Side-chain choices for a minibinder against a DinB family protein

A phenylalanine on a surface loop is the landmark of this site on the target, a DinB family protein from Cyclobacteriaceae. A second phenylalanine follows it, and nearby runs a helix that mixes hydrophobic and acidic side chains. The binder is a helical miniprotein of 89 residues. Every structure described here, and every gain, loss or tie, is computed rather than measured.

Target sequence: MKIKLFDLLEYNQHANQLTIDLLVENALISPPKANELFSHIINAHHVWNARIHGKRNFFSIWQKHSPEVFEEMNDENYLVSKKILETIELDRIITYKNTSGEQFENSLSDILFHIINHSTYHRGQIMLKMREVNIEVPYTDYIIYKRKNAKT

Starting binder sequence: MEELEKKVLAELKSMNKEEVEEAYRDLAFFVLMAMSEGIEKIPEELRKSITARLRAFYKYLGLDPSEIDEKTAANIEKVKKIKKALKKQ

Co-folded model of the target and the binder:
């Protein structure tokens, strides 16, 4: 379980970086929704990391960012999640509250998987938005990532 | 601002490496927030807090704190300089 989650966190960081490169390279013509969706990816990741630590989050889930902060936010989010996976047991139950004050509980393993799955869902939306304006998009499939790393 | 800077510096000196790294990450996210909002849109007290914390880290790491002022506190390069210096410890 831990080995797979480390691999998935690394994949997620890489796929996010490909998406950042796409958004930065095409900043003049990319739809505003694409930047909003990527802002949502990094904000949600930050919020989940903060919930795991019981810390205050610094960004709301739908706070908009300019692309200049995307790479550093993506890197720091990954490093925090990696440290969490190194130091906290996967079966630990995390208690947190939503914005309405409603309390929930989830295992650390489910939260870490959700971070990756949520990012993958919204990356798909971003790629669709970019294709709608005739921008060529990279392949961000997990299996394509594994092909590149299988020989190193 | 000087009172907070001195307090943060004293706290950093009492911390182990892991605690300093955690404090650094919190500061890094504050700076990224300030960059996203625009420095002039942030409450004055928060700007002063970010500035004081950056200066405290610079002093703690043997860097020149005069590089940090309130108008330029929302600067990712200042955070990256701290990150680089922490790796050398």
């Amino acid at each position: 379980m831990k080995i797979k989650l480390f691999d998935l966190l690394e994949y997620n960081q890489h796929a996010n970086q490909l998406t950042i490169d796409l958004l930065v390279e095409n900043a003049l013509i990319s739809p505003p929704k694409a930047n909003e969706l990527f802002s949502h990816i990094i904000n949600a990741h930050h919020v989940w990391n903060a919930r795991i630590h019981g810390k205050r989050n610094f960004f709301s889930i739908w706070q908009k960012h300019s692309p200049e902060v995307f790479e550093e936010m993506n890197d720091e989010n990954y490093l925090v999640s990696k440290k969490i996976l190194e130091t906290i047991e996967l079966d630990r139950i995390i208690t947190y509250k939503n914005t309405s004050g409603e309390q929930f509980e989830n295992s650390l393993s489910d939260i870490l998987f959700h971070i990756i799955n949520h990012s993958t869902y919204h990356r798909g939306q971003i790629m669709l938005k970019m294709r709608e304006v005739n921008i060529e998009v990279p392949y961000t499939d997990y299996i394509i990532y594994k092909r590149k790393n299988a020989k190193t | 601002m000087e009172e907070l800077e001195k307090k943060v510096l004293a706290e950093l000196k009492s911390m182990n490496k892991e605690e300093v790294e955690e404090a650094y990450r919190d500061l890094a996210f504050f700076v990224l927030m300030a960059m996203s909002e625009g420095i002039e849109k942030i409450p004055e007290e928060l700007r002063k807090s970010i500035t004081a914390r950056l200066r405290a880290f610079y002093k703690y790491l043997g860097l020149d704190p005069s590089e940090i002022d309130e108008k330029t506190a929302a600067n990712i390069e200042k955070v990256k300089k701290i990150k680089k210096a922490l790796k050398k410890q």

At the start, helix 2 of the binder supplies most of the interface, meeting the target's loop residues Phe58 and Phe59 and its helical surface around Val69 to Glu76. Binder helix 4 adds contacts with the target's Glu72 and Glu76. Each variant is made from, and compared with, the best design so far, called the parent.

Variant E22D is predicted to be affinity-enhancing. In helix 2 of the binder, Glu22 forms a salt bridge with the target's Lys55. The shorter Asp22 keeps the charge but gives up that bridge and only grazes the target's Lys83, while binder Phe29 gains contact with target Phe59. The benefit may come from this closer aromatic packing, since the contacts of Asp22 itself do not explain it. This variant becomes the parent.

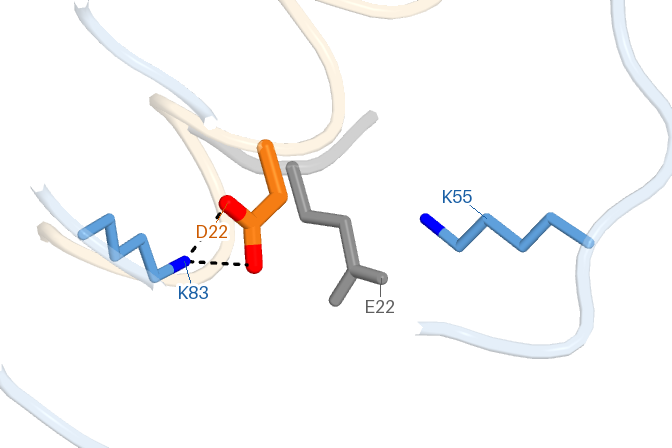
E22D is shown with target Lys55 and Lys83, with the old side chain in gray, the new one in orange and the target's residues in blue. Only one of the repeated predictions is pictured each time, with dashes for its possible hydrogen bonds; the description keeps to bonds found in a majority of the models.

Computationally, the binder carrying L32M+S36P binds far less favorably than the parent. In the parent's helix 2, Leu32 rests against the target's Val69, Glu72 and Met73, and Ser36 hydrogen-bonds to the target's His65. The variant cannot be placed reliably on the target. Proline lacks the serine hydroxyl and tends to disrupt helices, which makes it a suspect, but its effect cannot be separated from that of methionine. Neither substitution is kept.

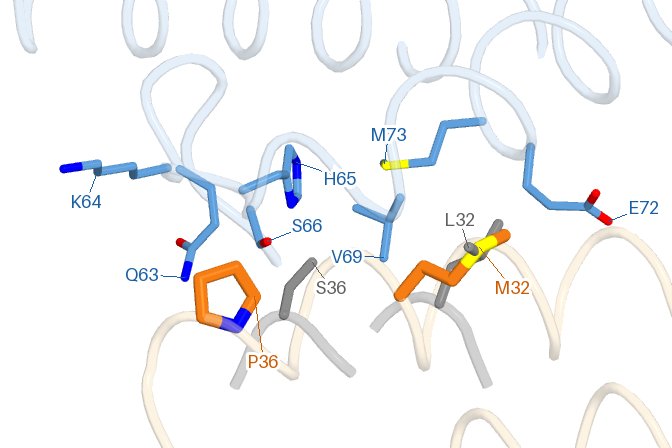
L32M+S36P is shown with target residues including His65, Val69, Glu72 and Met73.

Per the model, F30W+E37D sharply lowers affinity for the target. Before the change, binder Phe30 lies against target Phe58, and binder Glu37, farther along helix 2, hydrogen-bonds to target Gln63. Afterward, no trustworthy arrangement of the complex emerges. Tryptophan may be too bulky beside the loop, or aspartate too short to reach its partner, and this pair cannot distinguish those explanations. The parent stays.

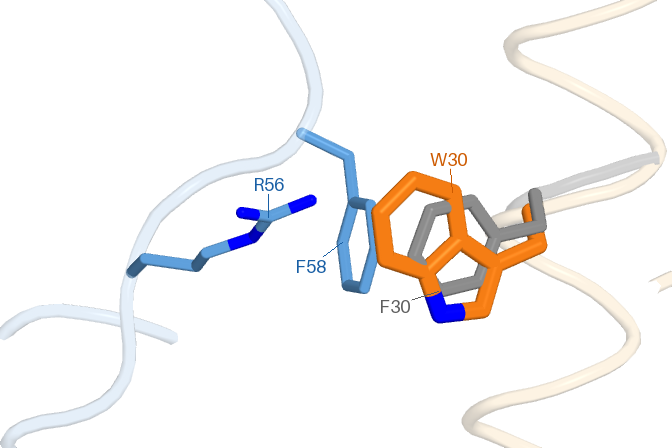
The F30W substitution is shown with target Arg56 and Phe58.

Following K80Y+K83R, the binder is expected to bind much more weakly. Both positions lie in binder helix 4, where Lys80 brushes the target's Glu72 and Lys83 forms salt bridges with the target's Glu72 and Glu76. The new complex is too uncertain for its contacts to be read. Arginine preserves a positive charge but changes its shape, while tyrosine removes a charge near an acidic surface, so either could contribute. Both are set aside.

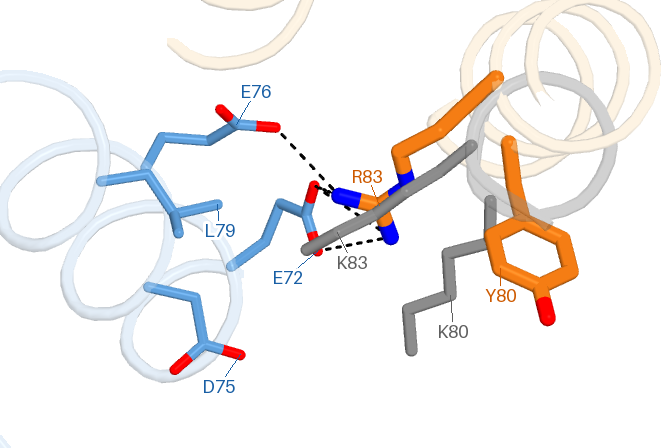
K80Y+K83R is shown with target Glu72, Asp75, Glu76 and Leu79.

Variant F30A is predicted to be roughly affinity-preserving. Trimming the binder's Phe30 to alanine leaves only a glancing contact with the target's Phe58. The ring therefore seems to contribute little overall, a reminder that a side chain can touch the target without being needed. With no clear gain, the parent is unchanged.

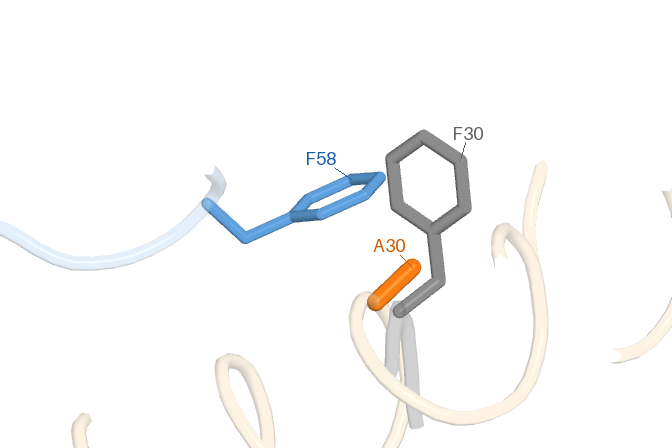
F30A is shown with target Phe58.

In the calculations, the binder carrying F29Q+F30A compares very unfavorably with the parent. The parent's Phe29, in helix 2, nestles among the target's His46, Phe58, Phe59 and Glu76, whereas the variant has no dependable bound structure. Because F30A alone is about neutral, the loss points to F29Q. A flexible, polar amide is presumably a poor replacement for a ring in these largely aromatic surroundings. The pair is dropped.

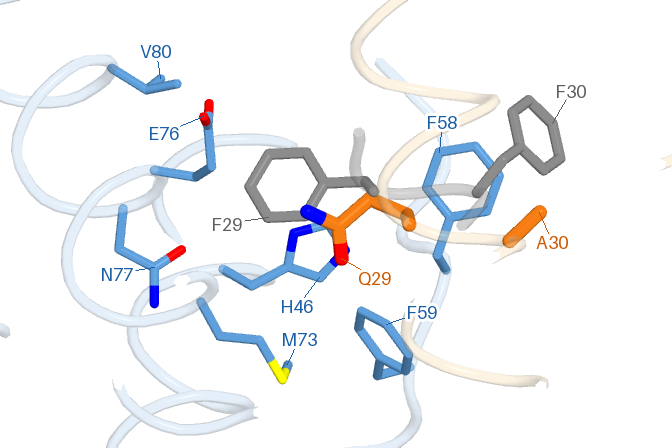
F29Q+F30A is shown with target residues including His46, Phe58, Phe59 and Glu76.

According to the model, F30A+M33R boosts affinity for the target. Binder Ala30 again only skims target Phe58, and Arg33 in helix 2 lies against target Phe59, as methionine does in the parent. Hydrogen bonds from binder Tyr24 to target Glu76 and from binder Glu37 to target Gln63 disappear. Given the tie for F30A alone, M33R is the likely source of the gain, at least alongside Ala30. Arginine can pair well with an aromatic ring, though the contacts do not establish that as the reason. Both substitutions enter the new parent.

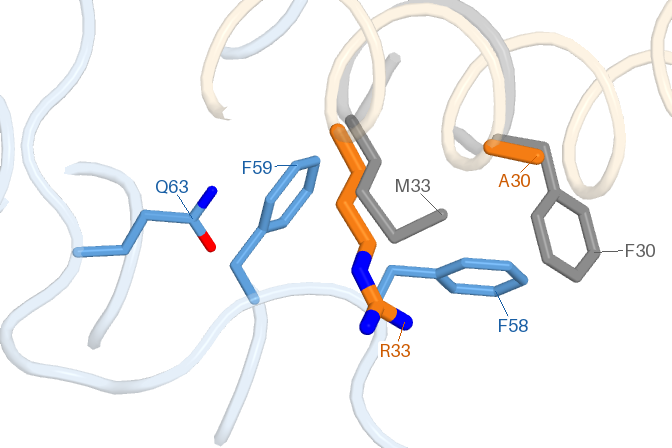
F30A+M33R is shown with target Phe58, Phe59 and Gln63.

Following L32I, the binder is predicted to bind much more strongly. Leucine and isoleucine at this helix 2 position touch the same target residues: Phe59, Val69, Glu72 and Met73. Elsewhere, binder Arg25 gains packing against target Glu76, binder Ser36 meets target Gln63, and binder Lys83 adds a salt bridge to target Asp75. Isoleucine branches closer to the backbone, and that shape may let the surrounding interface settle more snugly. L32I is carried forward.

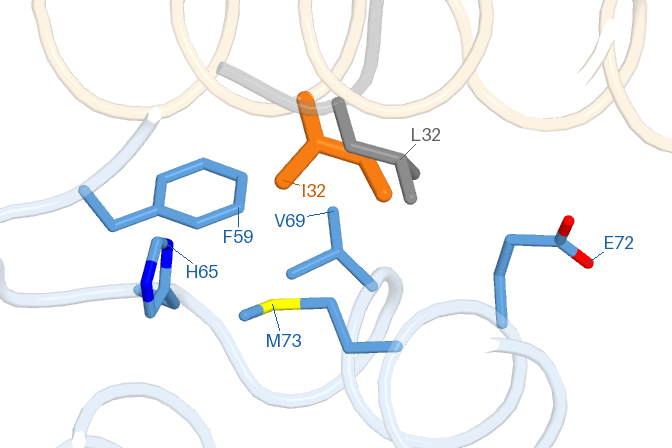
L32I is shown with target Phe59, His65, Val69, Glu72 and Met73.

Variant R25N+D26G is modelled as strongly affinity-lowering. In binder helix 2, Arg25 stretches across the target's Glu76 and Val80 and forms a salt bridge with that glutamate, to which Asn25 offers only a hydrogen bond. Replacing binder Asp26 with glycine nearly removes its contact with target Phe58, and binder Ser36 loses its packing with target Gln63. The missing charge pair and the flexibility of glycine within a helix could both matter. The parent is retained.

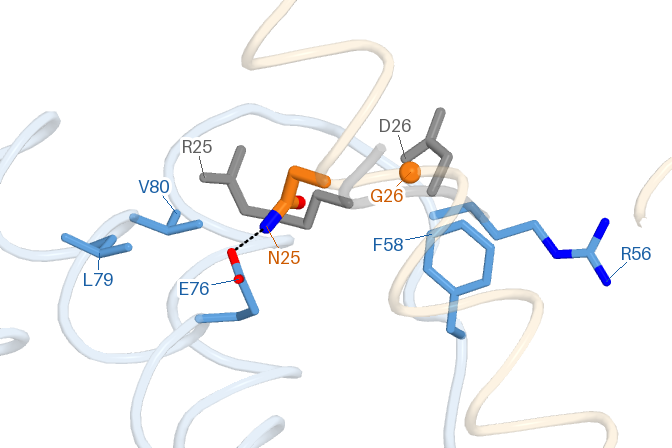
R25N+D26G is shown with target Arg56, Phe58, Glu76, Leu79 and Val80.

Computationally, the binder carrying F29A binds far less well than the parent. Where binder Phe29 reaches the target's His46, Phe58, Phe59 and Glu76, alanine reaches only Phe58. Binder Arg25 also loses its packing with target Val80, as does binder Ile32 with target Glu72. The ring appears both to fill space and to keep its neighbors seated, so Phe29 stays.

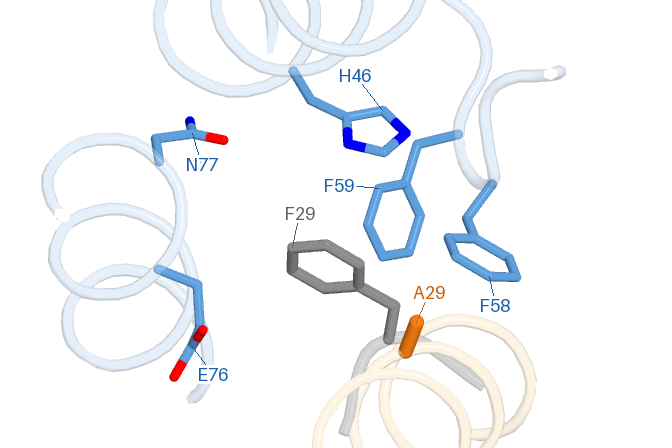
F29A is shown with target His46, Phe58, Phe59, Glu76 and Asn77.

Per the model, Y24L+R25H greatly reduces affinity for the target. In the current parent, Tyr24 of helix 2 hydrogen-bonds to the target's Glu72, whereas leucine makes no lasting contact. Binder His25 touches and hydrogen-bonds to target Glu76, but lacks arginine's salt bridge and its reach to target Val80. The bridge from binder Lys83 to target Asp75 also goes. Poorer pairing with the acidic helix is a plausible cause, although neither substitution can be blamed alone. Neither is adopted.

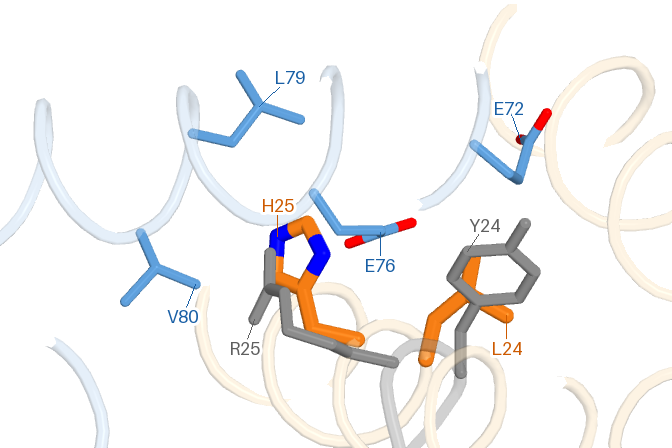
Y24L+R25H is shown with target Glu72, Glu76, Leu79 and Val80.

After R25V, the binder is expected to hold the target more weakly. Valine still touches the target's Glu76, but without the salt bridge or the contact with target Val80. Binder Arg33 also comes close to the like-charged target Arg56, and a new contact between binder Val79 and target Glu72 evidently does not compensate. This single substitution suggests that length and positive charge are useful at position 25, and the parent keeps its arginine.

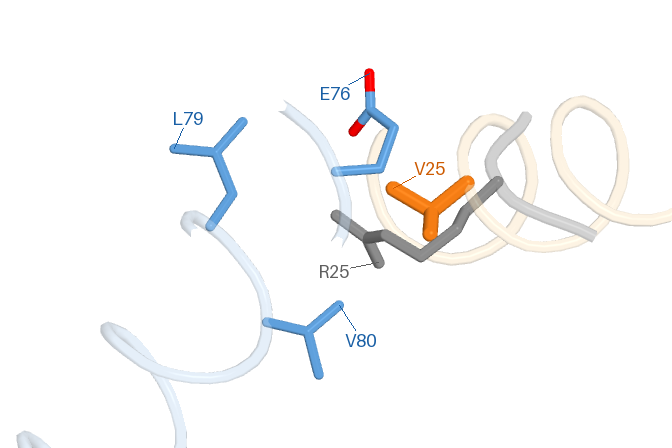
R25V is shown with target Glu76, Leu79 and Val80.

Variant S36G is computed to be affinity-lowering. The binder's Ser36 sits against the target's loop residues Gln63 and His65 and hydrogen-bonds to the histidine. Glycine keeps no stable contact there, although binder Ile76 gains one with target Val69. Losing a small polar anchor, perhaps with some loosening of the helix, would account for the decline. Serine is retained.

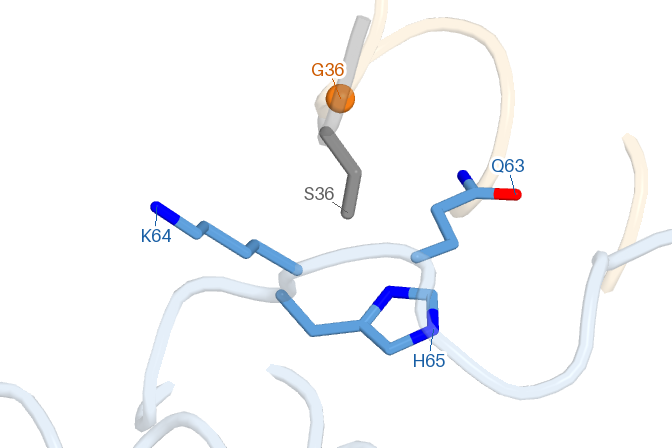
S36G is shown with target Gln63, Lys64 and His65.

In the calculations, the binder carrying A28V binds less favorably than the parent. Ala28 in binder helix 2 scarcely reaches the target's Glu72, and valine makes only marginal contact with that residue and target Glu76. Around it, target Glu72 loses its hydrogen bond with binder Tyr24 and its packing with binder Ile32, while gaining contact with binder Lys80. The salt bridge from binder Lys83 to target Glu76 also breaks. The extra bulk seems to displace useful interactions, and it is not kept.

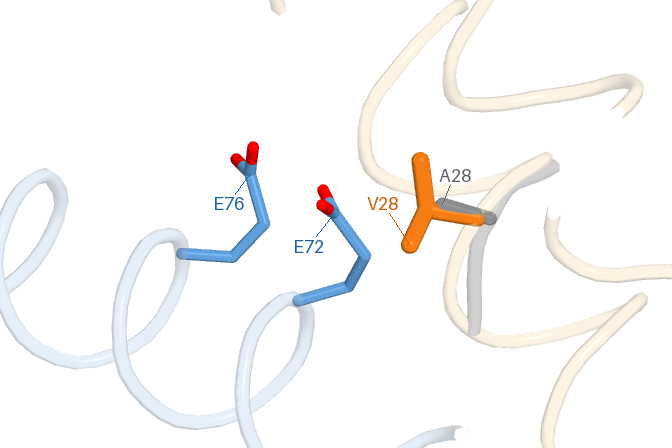
A28V is shown with target Glu72 and Glu76.

The model indicates that F29L lowers affinity by a wide margin. Leucine maintains contact with the target's Phe58 and Phe59 but, unlike phenylalanine, misses His46 and Glu76. Packing is also lost between binder Arg25 and target Glu76, and between binder Asp26 and target Phe58. Taken with the glutamine and alanine variants, this suggests that hydrophobicity alone is insufficient and that the size and flatness of the ring matter. The parent stands.

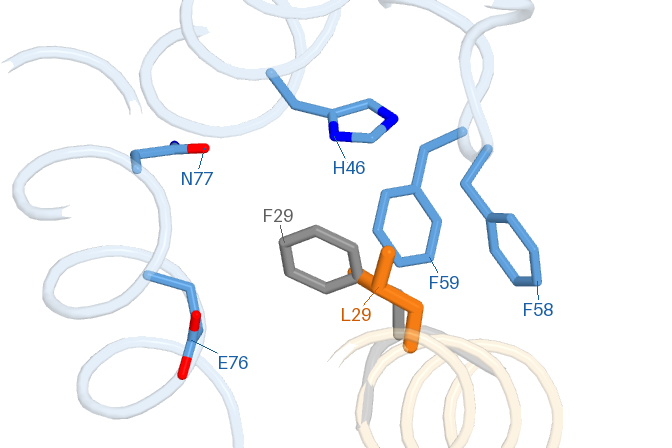
F29L is shown with target His46, Phe58, Phe59, Glu76 and Asn77.

The best design of the series carries E22D+F30A+L32I+M33R. It is predicted to bind far better than the starting binder, and its interface is modelled with confidence.

Final binder sequence: MEELEKKVLAELKSMNKEEVEDAYRDLAFAVIRAMSEGIEKIPEELRKSITARLRAFYKYLGLDPSEIDEKTAANIEKVKKIKKALKKQ

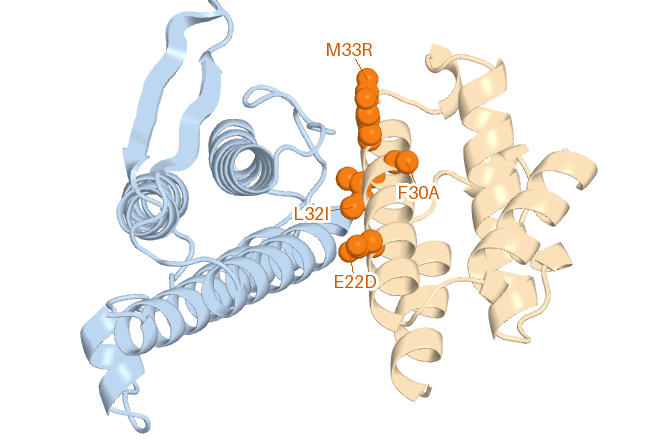
The whole final complex is shown with the target in pale blue, the binder in pale orange and the side chains of E22D+F30A+L32I+M33R as orange spheres.

Against this target, the predictions favor a binder helix centered on an aromatic ring, Phe29, set among the target's His46, Phe58 and Phe59, with a branched hydrophobic residue, Ile32, against the target's Val69 and Met73. They favor a long, positive Arg25 spanning target Glu76 and Val80, and a small, polar Ser36 at target His65. Arg33 beside target Phe59 is preferred in combination with Ala30, and aspartate is preferred to glutamate at binder position 22. Binder Tyr24 and Lys83 complement the target's acidic helix, though neither is tested alone.

The predictions disfavor replacing the binder's ring at position 29 with a smaller or polar side chain, shortening and neutralizing position 25, enlarging Ala28 to valine, and stripping the side chain from position 36. Proline at 36 and tryptophan at 30 also call for caution, although each appears only together with another substitution.